# Fitting a minibinder to a DUF1842 domain

A phenylalanine sits on a strand near the end of the target chain, offering its aromatic ring at a site built almost entirely of strands. The target is a DUF1842 domain-containing protein from Tenacibaculum, and the binder is a helical minibinder of 90 residues. Every structure and change in binding here is computed rather than measured.

Target: MTTSTNTAVETIYYKGTMGFVPNLLATIVNFSLLVHPDDHTVSGTVRISDGTDKKTYVGKVSGTVYAAGVGEIVRVLHITGNIPADIKDAPLQLSFEANMALKADWNGEGGFSFLGKHEEGVPVKADVFKL

Starting binder: NDDVLTDLEKVEFLDKLIDAFYERFKDNFGGRDEENQEEAVIEVVEQIAKKLGLSPRKKELLRKLGRKIYEIAKERGLTFSEFVEFLARQ

At the start, binder helix 1 lies across the target around Y13, S32, L34 and H36, while helices 3 and 4 meet the stretch around the target's F129. Each step modifies the running best and is compared with it. Substitutions always refer to the binder.

## Step 1: F21L

Q: If you try F21L, what outcome for binding would you anticipate?

A: Essentially no change is predicted. Neither side chain at this helix 1 position keeps contact with the target, which may explain why the smaller one is tolerated. The starting design remains the running best.

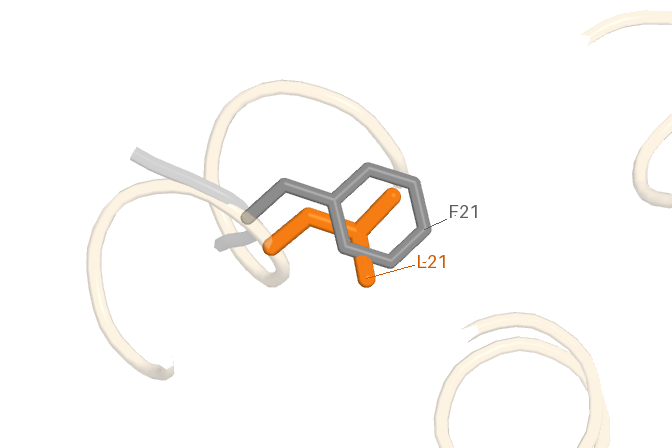
F21L, with the old side chain gray and the new one orange; target residues, blue in other close-ups, are too distant to appear. In every panel, a dashed line is a polar contact in that particular model; a bond that most other predictions lack is treated as absent in the text.

## Step 2: V11A+R67Q

Q: What impact does V11A+R67Q have on binding strength?

A: Predicted strength increases, making this the running best. In helix 1, valine rests against target S32, L33, L34 and G44, whereas alanine keeps only G44. Position 67 in helix 3 has no lasting target contact either way. A new salt bridge from binder D19 to target R47 may contribute, but neither substitution can be credited alone.

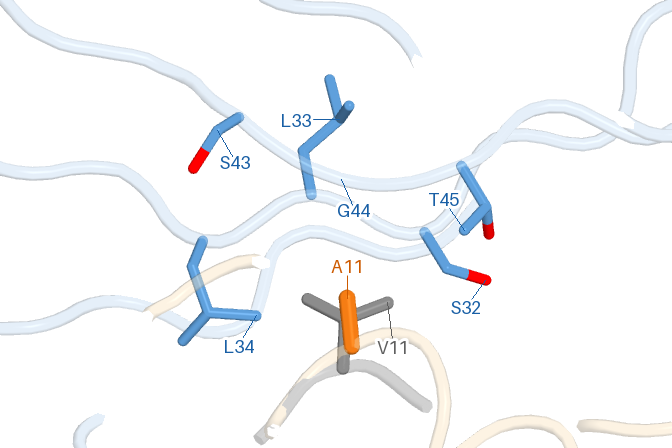
V11A beside target S32, L33, L34 and G44.

## Step 3: L14Y+I69L+F86V+L87G

Q: Does the L14Y+I69L+F86V+L87G variant still hold the target as well?

A: No, it is predicted to hold far less well, and it cannot be placed reliably. Beforehand, binder L14 meets target Y13, I69 only grazes the surface, and helix 4's F86 and L87 cover target D127, K15 and F129. Stripping position 87 of its side chain could be costly, though the effects cannot be separated.

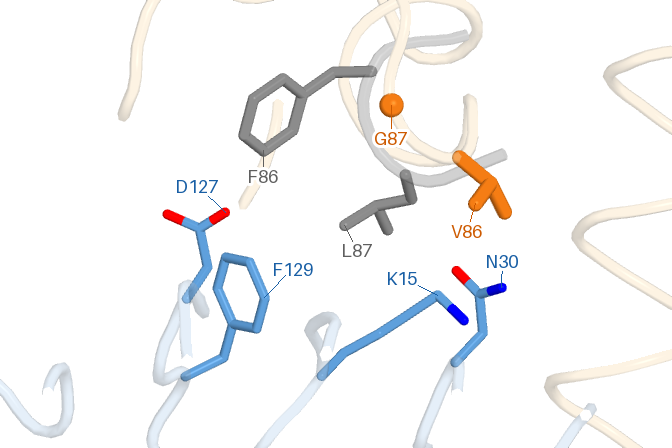
F86V+L87G laid onto the earlier pose, near target K15, D127 and F129.

## Step 4: D7L+L8Q+A11N+I69F

Q: Is D7L+L8Q+A11N+I69F harmful or helpful to the complex?

A: Very harmful, by prediction. The binder shifts: L7 cannot hydrogen-bond to target H36, N11 takes over that bond, and position 8 leaves target G44 and K60. Binder F69 reaches target L131, but D15 loses its hydrogen bonds to target S32 and T45. The new contacts apparently fail to compensate for unseating helix 1.

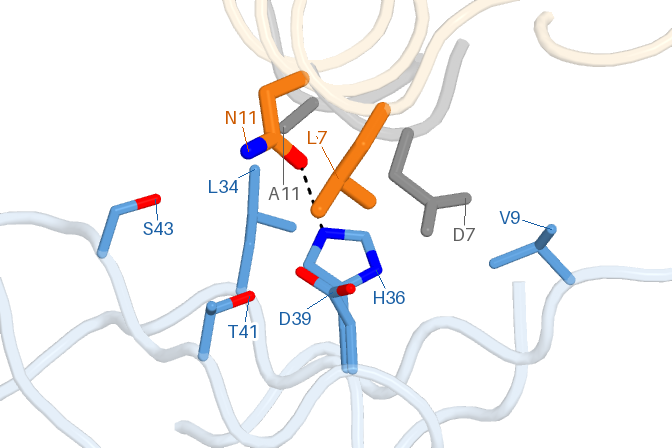
D7L+A11N near target L34, H36 and D39, with the old binder laid onto the new pose.

## Step 5: D7N

Q: If we swap in D7N, does the binder hold on any differently?

A: Yes, its predicted hold is far weaker. Binder D7 lies against target L34 and hydrogen-bonds to H36, while the variant has no dependable binding position. Asparagine is nearly the same size but neutral, suggesting that the carboxylate matters beside this histidine.

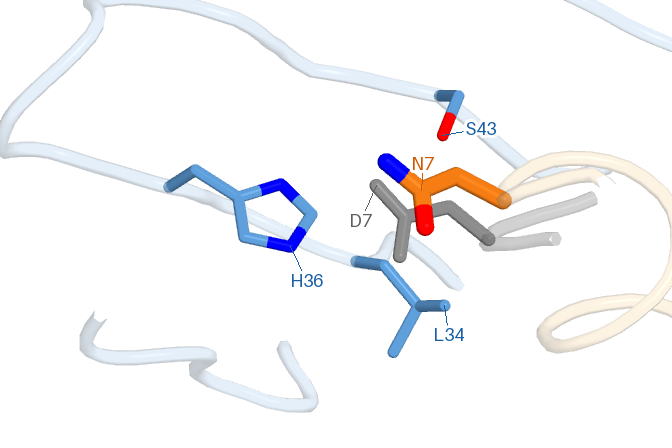
D7N beside target L34, H36 and S43.

## Step 6: I69W+F86W

Q: What would you expect from I69W+F86W?

A: A large predicted decline. Binder I69 in helix 3 brushes target Y13 and L131, and F86 in helix 4 leans on target D127. With tryptophans there, no clear docking emerges. Their bulk may crowd the interface or the binder's own core.

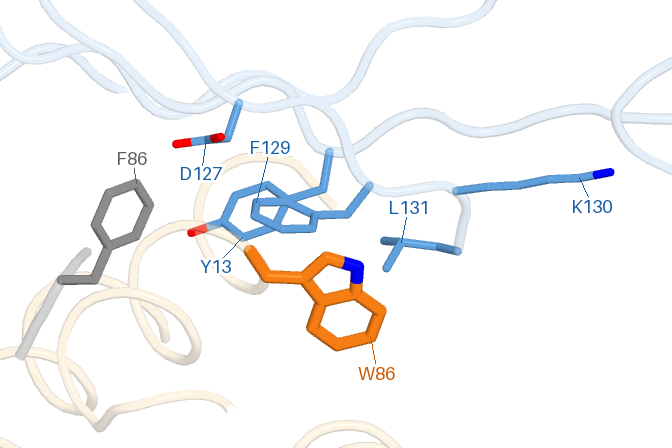
F86W laid onto the earlier pose, near target Y13, D127, F129 and L131.

## Step 7: I18G

Q: How does I18G affect binding strength?

A: Computed strength falls sharply. Binder I18 sits against target K15, and without it the binder's placement becomes uncertain. Glycine removes nonpolar surface and tends to loosen helices, so either effect could be responsible.

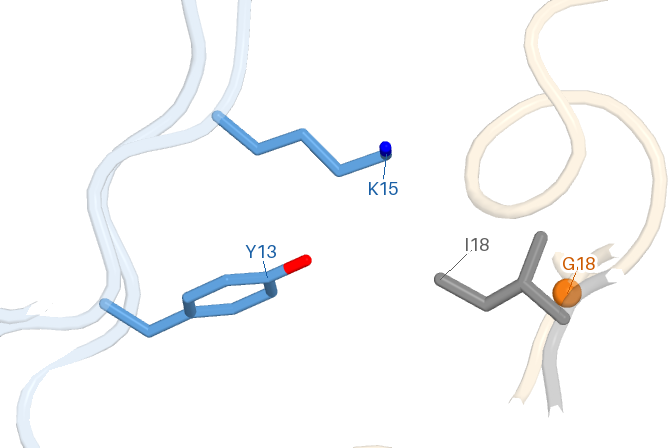
I18G beside target Y13 and K15.

## Step 8: D2L+A11V+L78M+Q90H

Q: Does the binder hold on as well with D2L+A11V+L78M+Q90H?

A: Yes, and even better in the prediction, so it becomes the running best. At the binder's tip, Q90 only skims the target, whereas H90 settles against target K15, G16, A126 and D127. The restored V11 regains target S32, L33 and L34, although the D19 salt bridge disappears. Loop positions 2 and 78 make no sustained contact before or after. H90 and V11 are plausible contributors, but neither is tested alone.

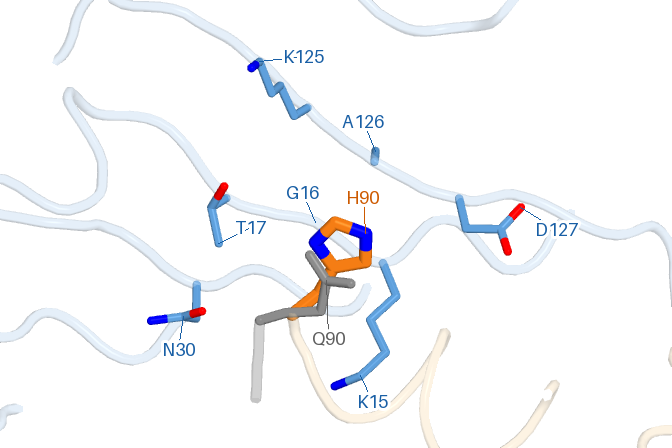
Q90H among target K15, G16, T17, N30, A126 and D127.

## Step 9: F86Y+L87E

Q: Does F86Y+L87E help or harm the complex?

A: It is predicted to do great harm. Binder L87 covers target F129, but glutamate ends up near target D127, where like charges probably repel. Position 86 leaves D127 and only brushes target V21 and K125. The binder shifts, also parting its F83 from target F129.

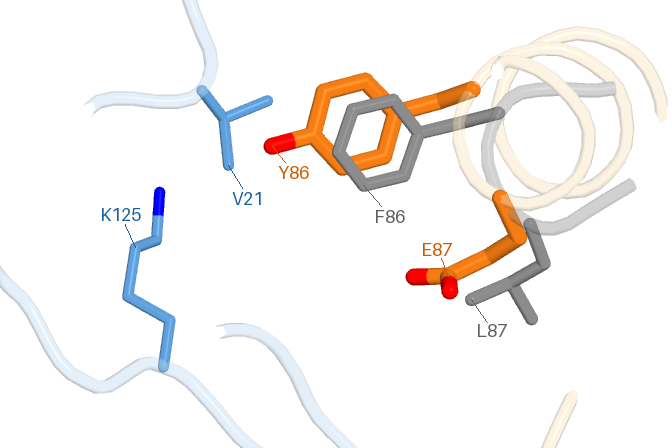
F86Y+L87E near target V21 and K125, with the old binder laid onto the new pose.

## Step 10: L14F+R76W

Q: With L14F+R76W swapped in, is the hold any different?

A: Yes, the modelled hold is much poorer, with no trustworthy arrangement of the complex. Binder L14 fits against target Y13 and L131, and R76 in helix 3 hydrogen-bonds to the backbone of target V128. Rigid rings may suit neither role, but the blame cannot be divided.

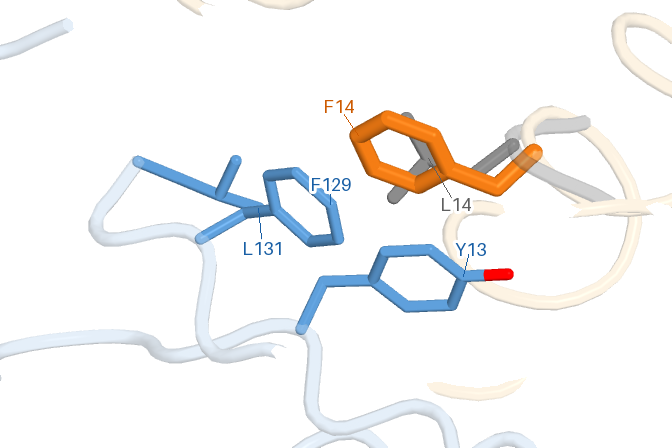
L14F beside target Y13, F129 and L131.

## Step 11: F86I

Q: What outcome would you anticipate for F86I?

A: A large predicted improvement, and it joins the running best. Phenylalanine presses against target D127, while isoleucine scarcely reaches it. A smaller side chain may let helix 4 seat more comfortably, though the contacts alone do not explain so large a gain.

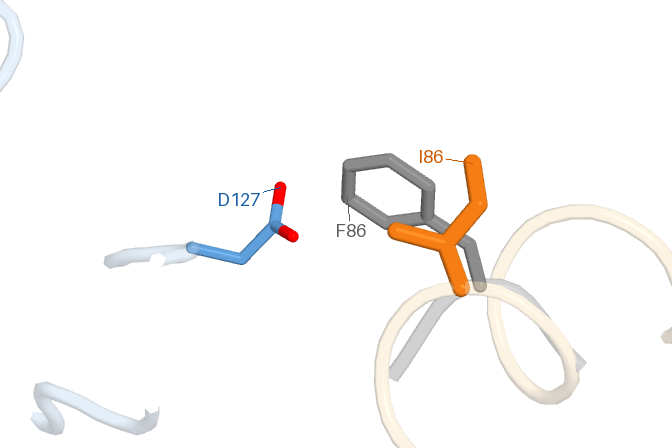
F86I beside target D127.

## Step 12: F83I

Q: What does F83I do to binding strength?

A: Predicted strength decreases greatly. Binder F83 in helix 4 meets target F129, but isoleucine loses that contact, and binder H90 also slips from target A126. The ring's reach and flat face probably suit its aromatic partner better than a short, branched chain.

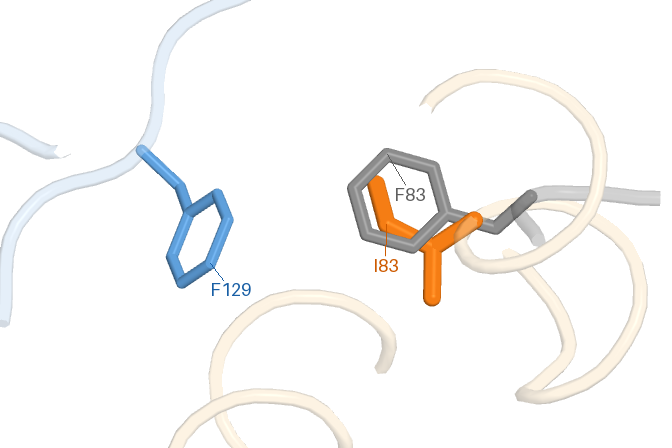
F83I beside target F129.

## Step 13: D7Q

Q: Does the D7Q variant hold the target as well as before?

A: No, it is expected to hold less well. Glutamine keeps the contact with target L34 and the hydrogen bond to H36, but lacks the bond that D7 now makes to target S43. Together with D7N, this points to a preference for the charged aspartate over neutral amides.

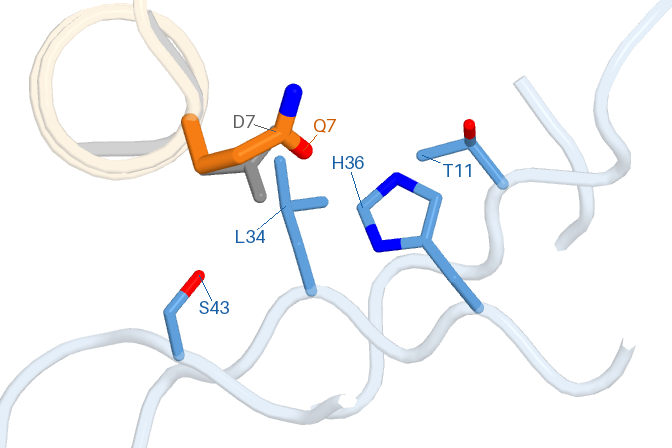
D7Q beside target T11, L34, H36 and S43.

## Step 14: L14K+L87D

Q: Is L14K+L87D helpful or harmful?

A: Severely harmful in the prediction, which finds no convincing bound position. Binder L14 covers target Y13 and L131, and L87 covers target D127 and F129. Burying charges against nonpolar groups is probably costly, and aspartate may also repel target D127.

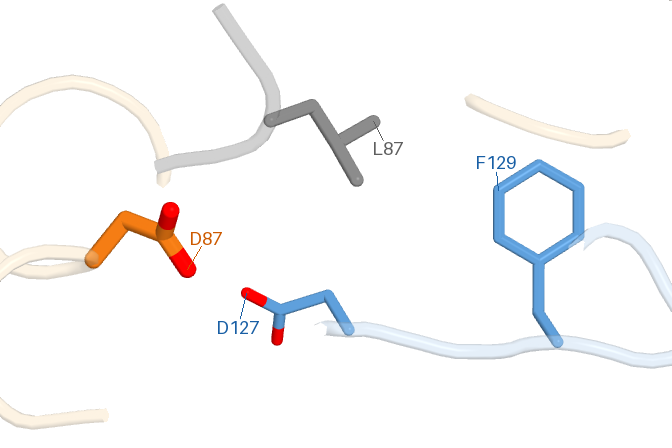
L87D laid onto the earlier pose, beside target D127 and F129.

## Step 15: I86W+H90Q

Q: If we swap in I86W+H90Q, does the hold change?

A: Yes, the predicted hold weakens greatly. Binder H90 hydrogen-bonds to target T17 and D127 and has a backbone hydrogen bond with N30, whereas glutamine retains only a contact with target K15. Position 86 just grazes target D127 in either form. The lost bonds are a likely cause, though tryptophan's bulk may contribute.

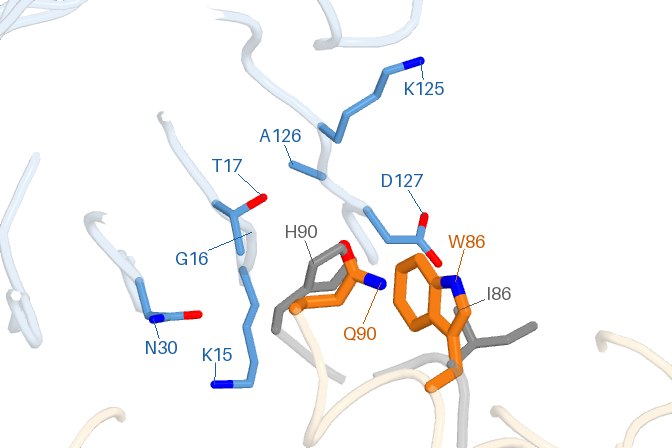
I86W+H90Q near target K15, T17, N30 and D127.

## Step 16: K68S+H90Q

Q: What would you expect if you tried K68S+H90Q?

A: A steep decline in computed binding. In helix 3, serine gives up lysine's contact with target L131. Binder Q90 keeps its place against target K15, G16, A126 and N30 this time, yet again lacks the hydrogen bonds to T17 and D127. The repeated loss suggests that histidine matters, without isolating it.

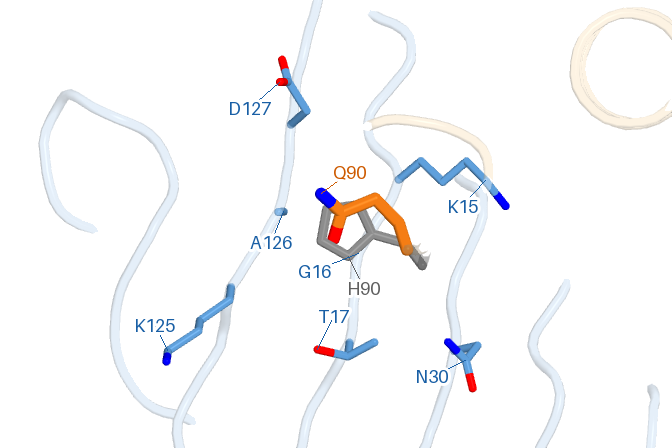
H90Q among target K15, G16, T17, N30, A126 and D127.

## Step 17: K10G

Q: What is the impact of K10G on binding strength?

A: Predicted strength drops a long way. Binder K10 lies along target L34, presumably using the nonpolar stem of its side chain, and glycine hardly makes contact. As with I18G, a less stable helix 1 may add to the cost. A new contact between binder L2 and target L131 does not offset it.

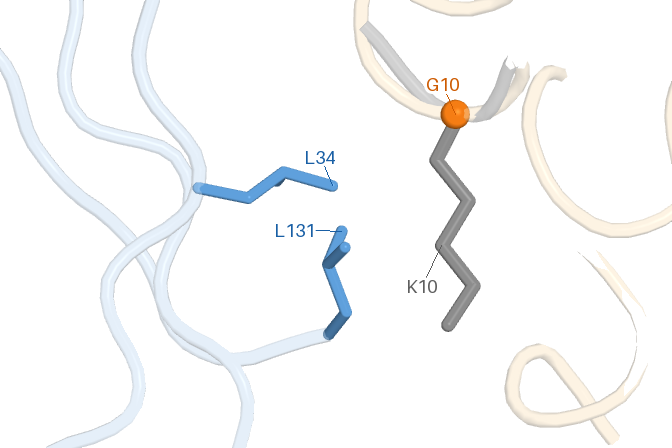
K10G near target L34 and L131.

## Step 18: D15Q+L65W

Q: Does the D15Q+L65W variant still hold on as well?

A: No, its modelled hold is weaker. Binder D15 hydrogen-bonds to target Y13 and S32 and forms a salt bridge with target K15, while glutamine merely brushes Y13 and S32. In helix 3, W65 turns a glancing contact with target L131 into a full one, but K68 loses its own. The lost polar network may outweigh the added packing.

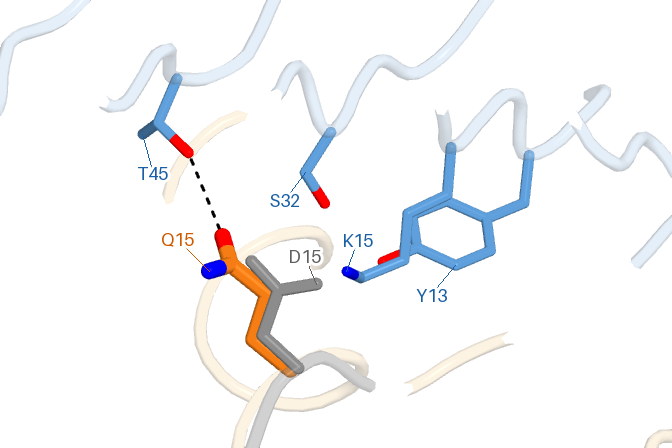
D15Q beside target Y13, K15, S32 and T45.

## The resulting design: D2L+R67Q+L78M+F86I+Q90H

The overall best comes from step 11 and is predicted to bind far better than the start, with a confidently modelled interface. It carries R67Q from step 2, D2L+L78M+Q90H from step 8, and F86I. Position 11 is back to its original valine.

Final binder: NLDVLTDLEKVEFLDKLIDAFYERFKDNFGGRDEENQEEAVIEVVEQIAKKLGLSPRKKELLRKLGQKIYEIAKERGMTFSEFVEILARH

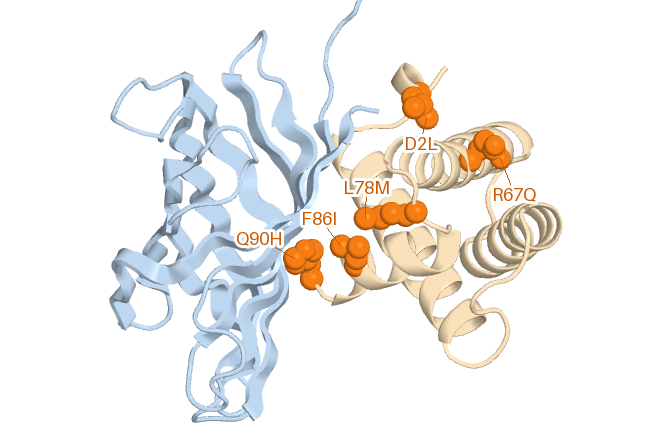
The whole final complex, with the target pale blue, the binder pale orange and side chains that differ from the start as orange spheres.

## What this target wants from a binder

Along helix 1, the predictions favor aspartate at position 7 facing target H36 and S43, and substantial side chains at 10 and 18 to cover target L34, Y13 and K15. Combined substitutions also suggest keeping leucine at 14 and aspartate at 15, the latter facing target Y13, S32 and K15. Position 11 accepts small nonpolar residues, alanine or valine.

Toward the target's end, they favor phenylalanine at binder position 83 against target F129, but isoleucine over phenylalanine at 86. Less directly, they support leucine at 87, a hydrogen-bonding histidine at 90, and the long side chains of K68 and R76, which reach target L131, D127 and V128.

The predictions argue against neutral amides at binder position 7 and glycine at 10 or 18. Charges at 14 or 87, aromatic rings at 14 and tryptophan at 86 also look best avoided, although each appears only alongside other substitutions.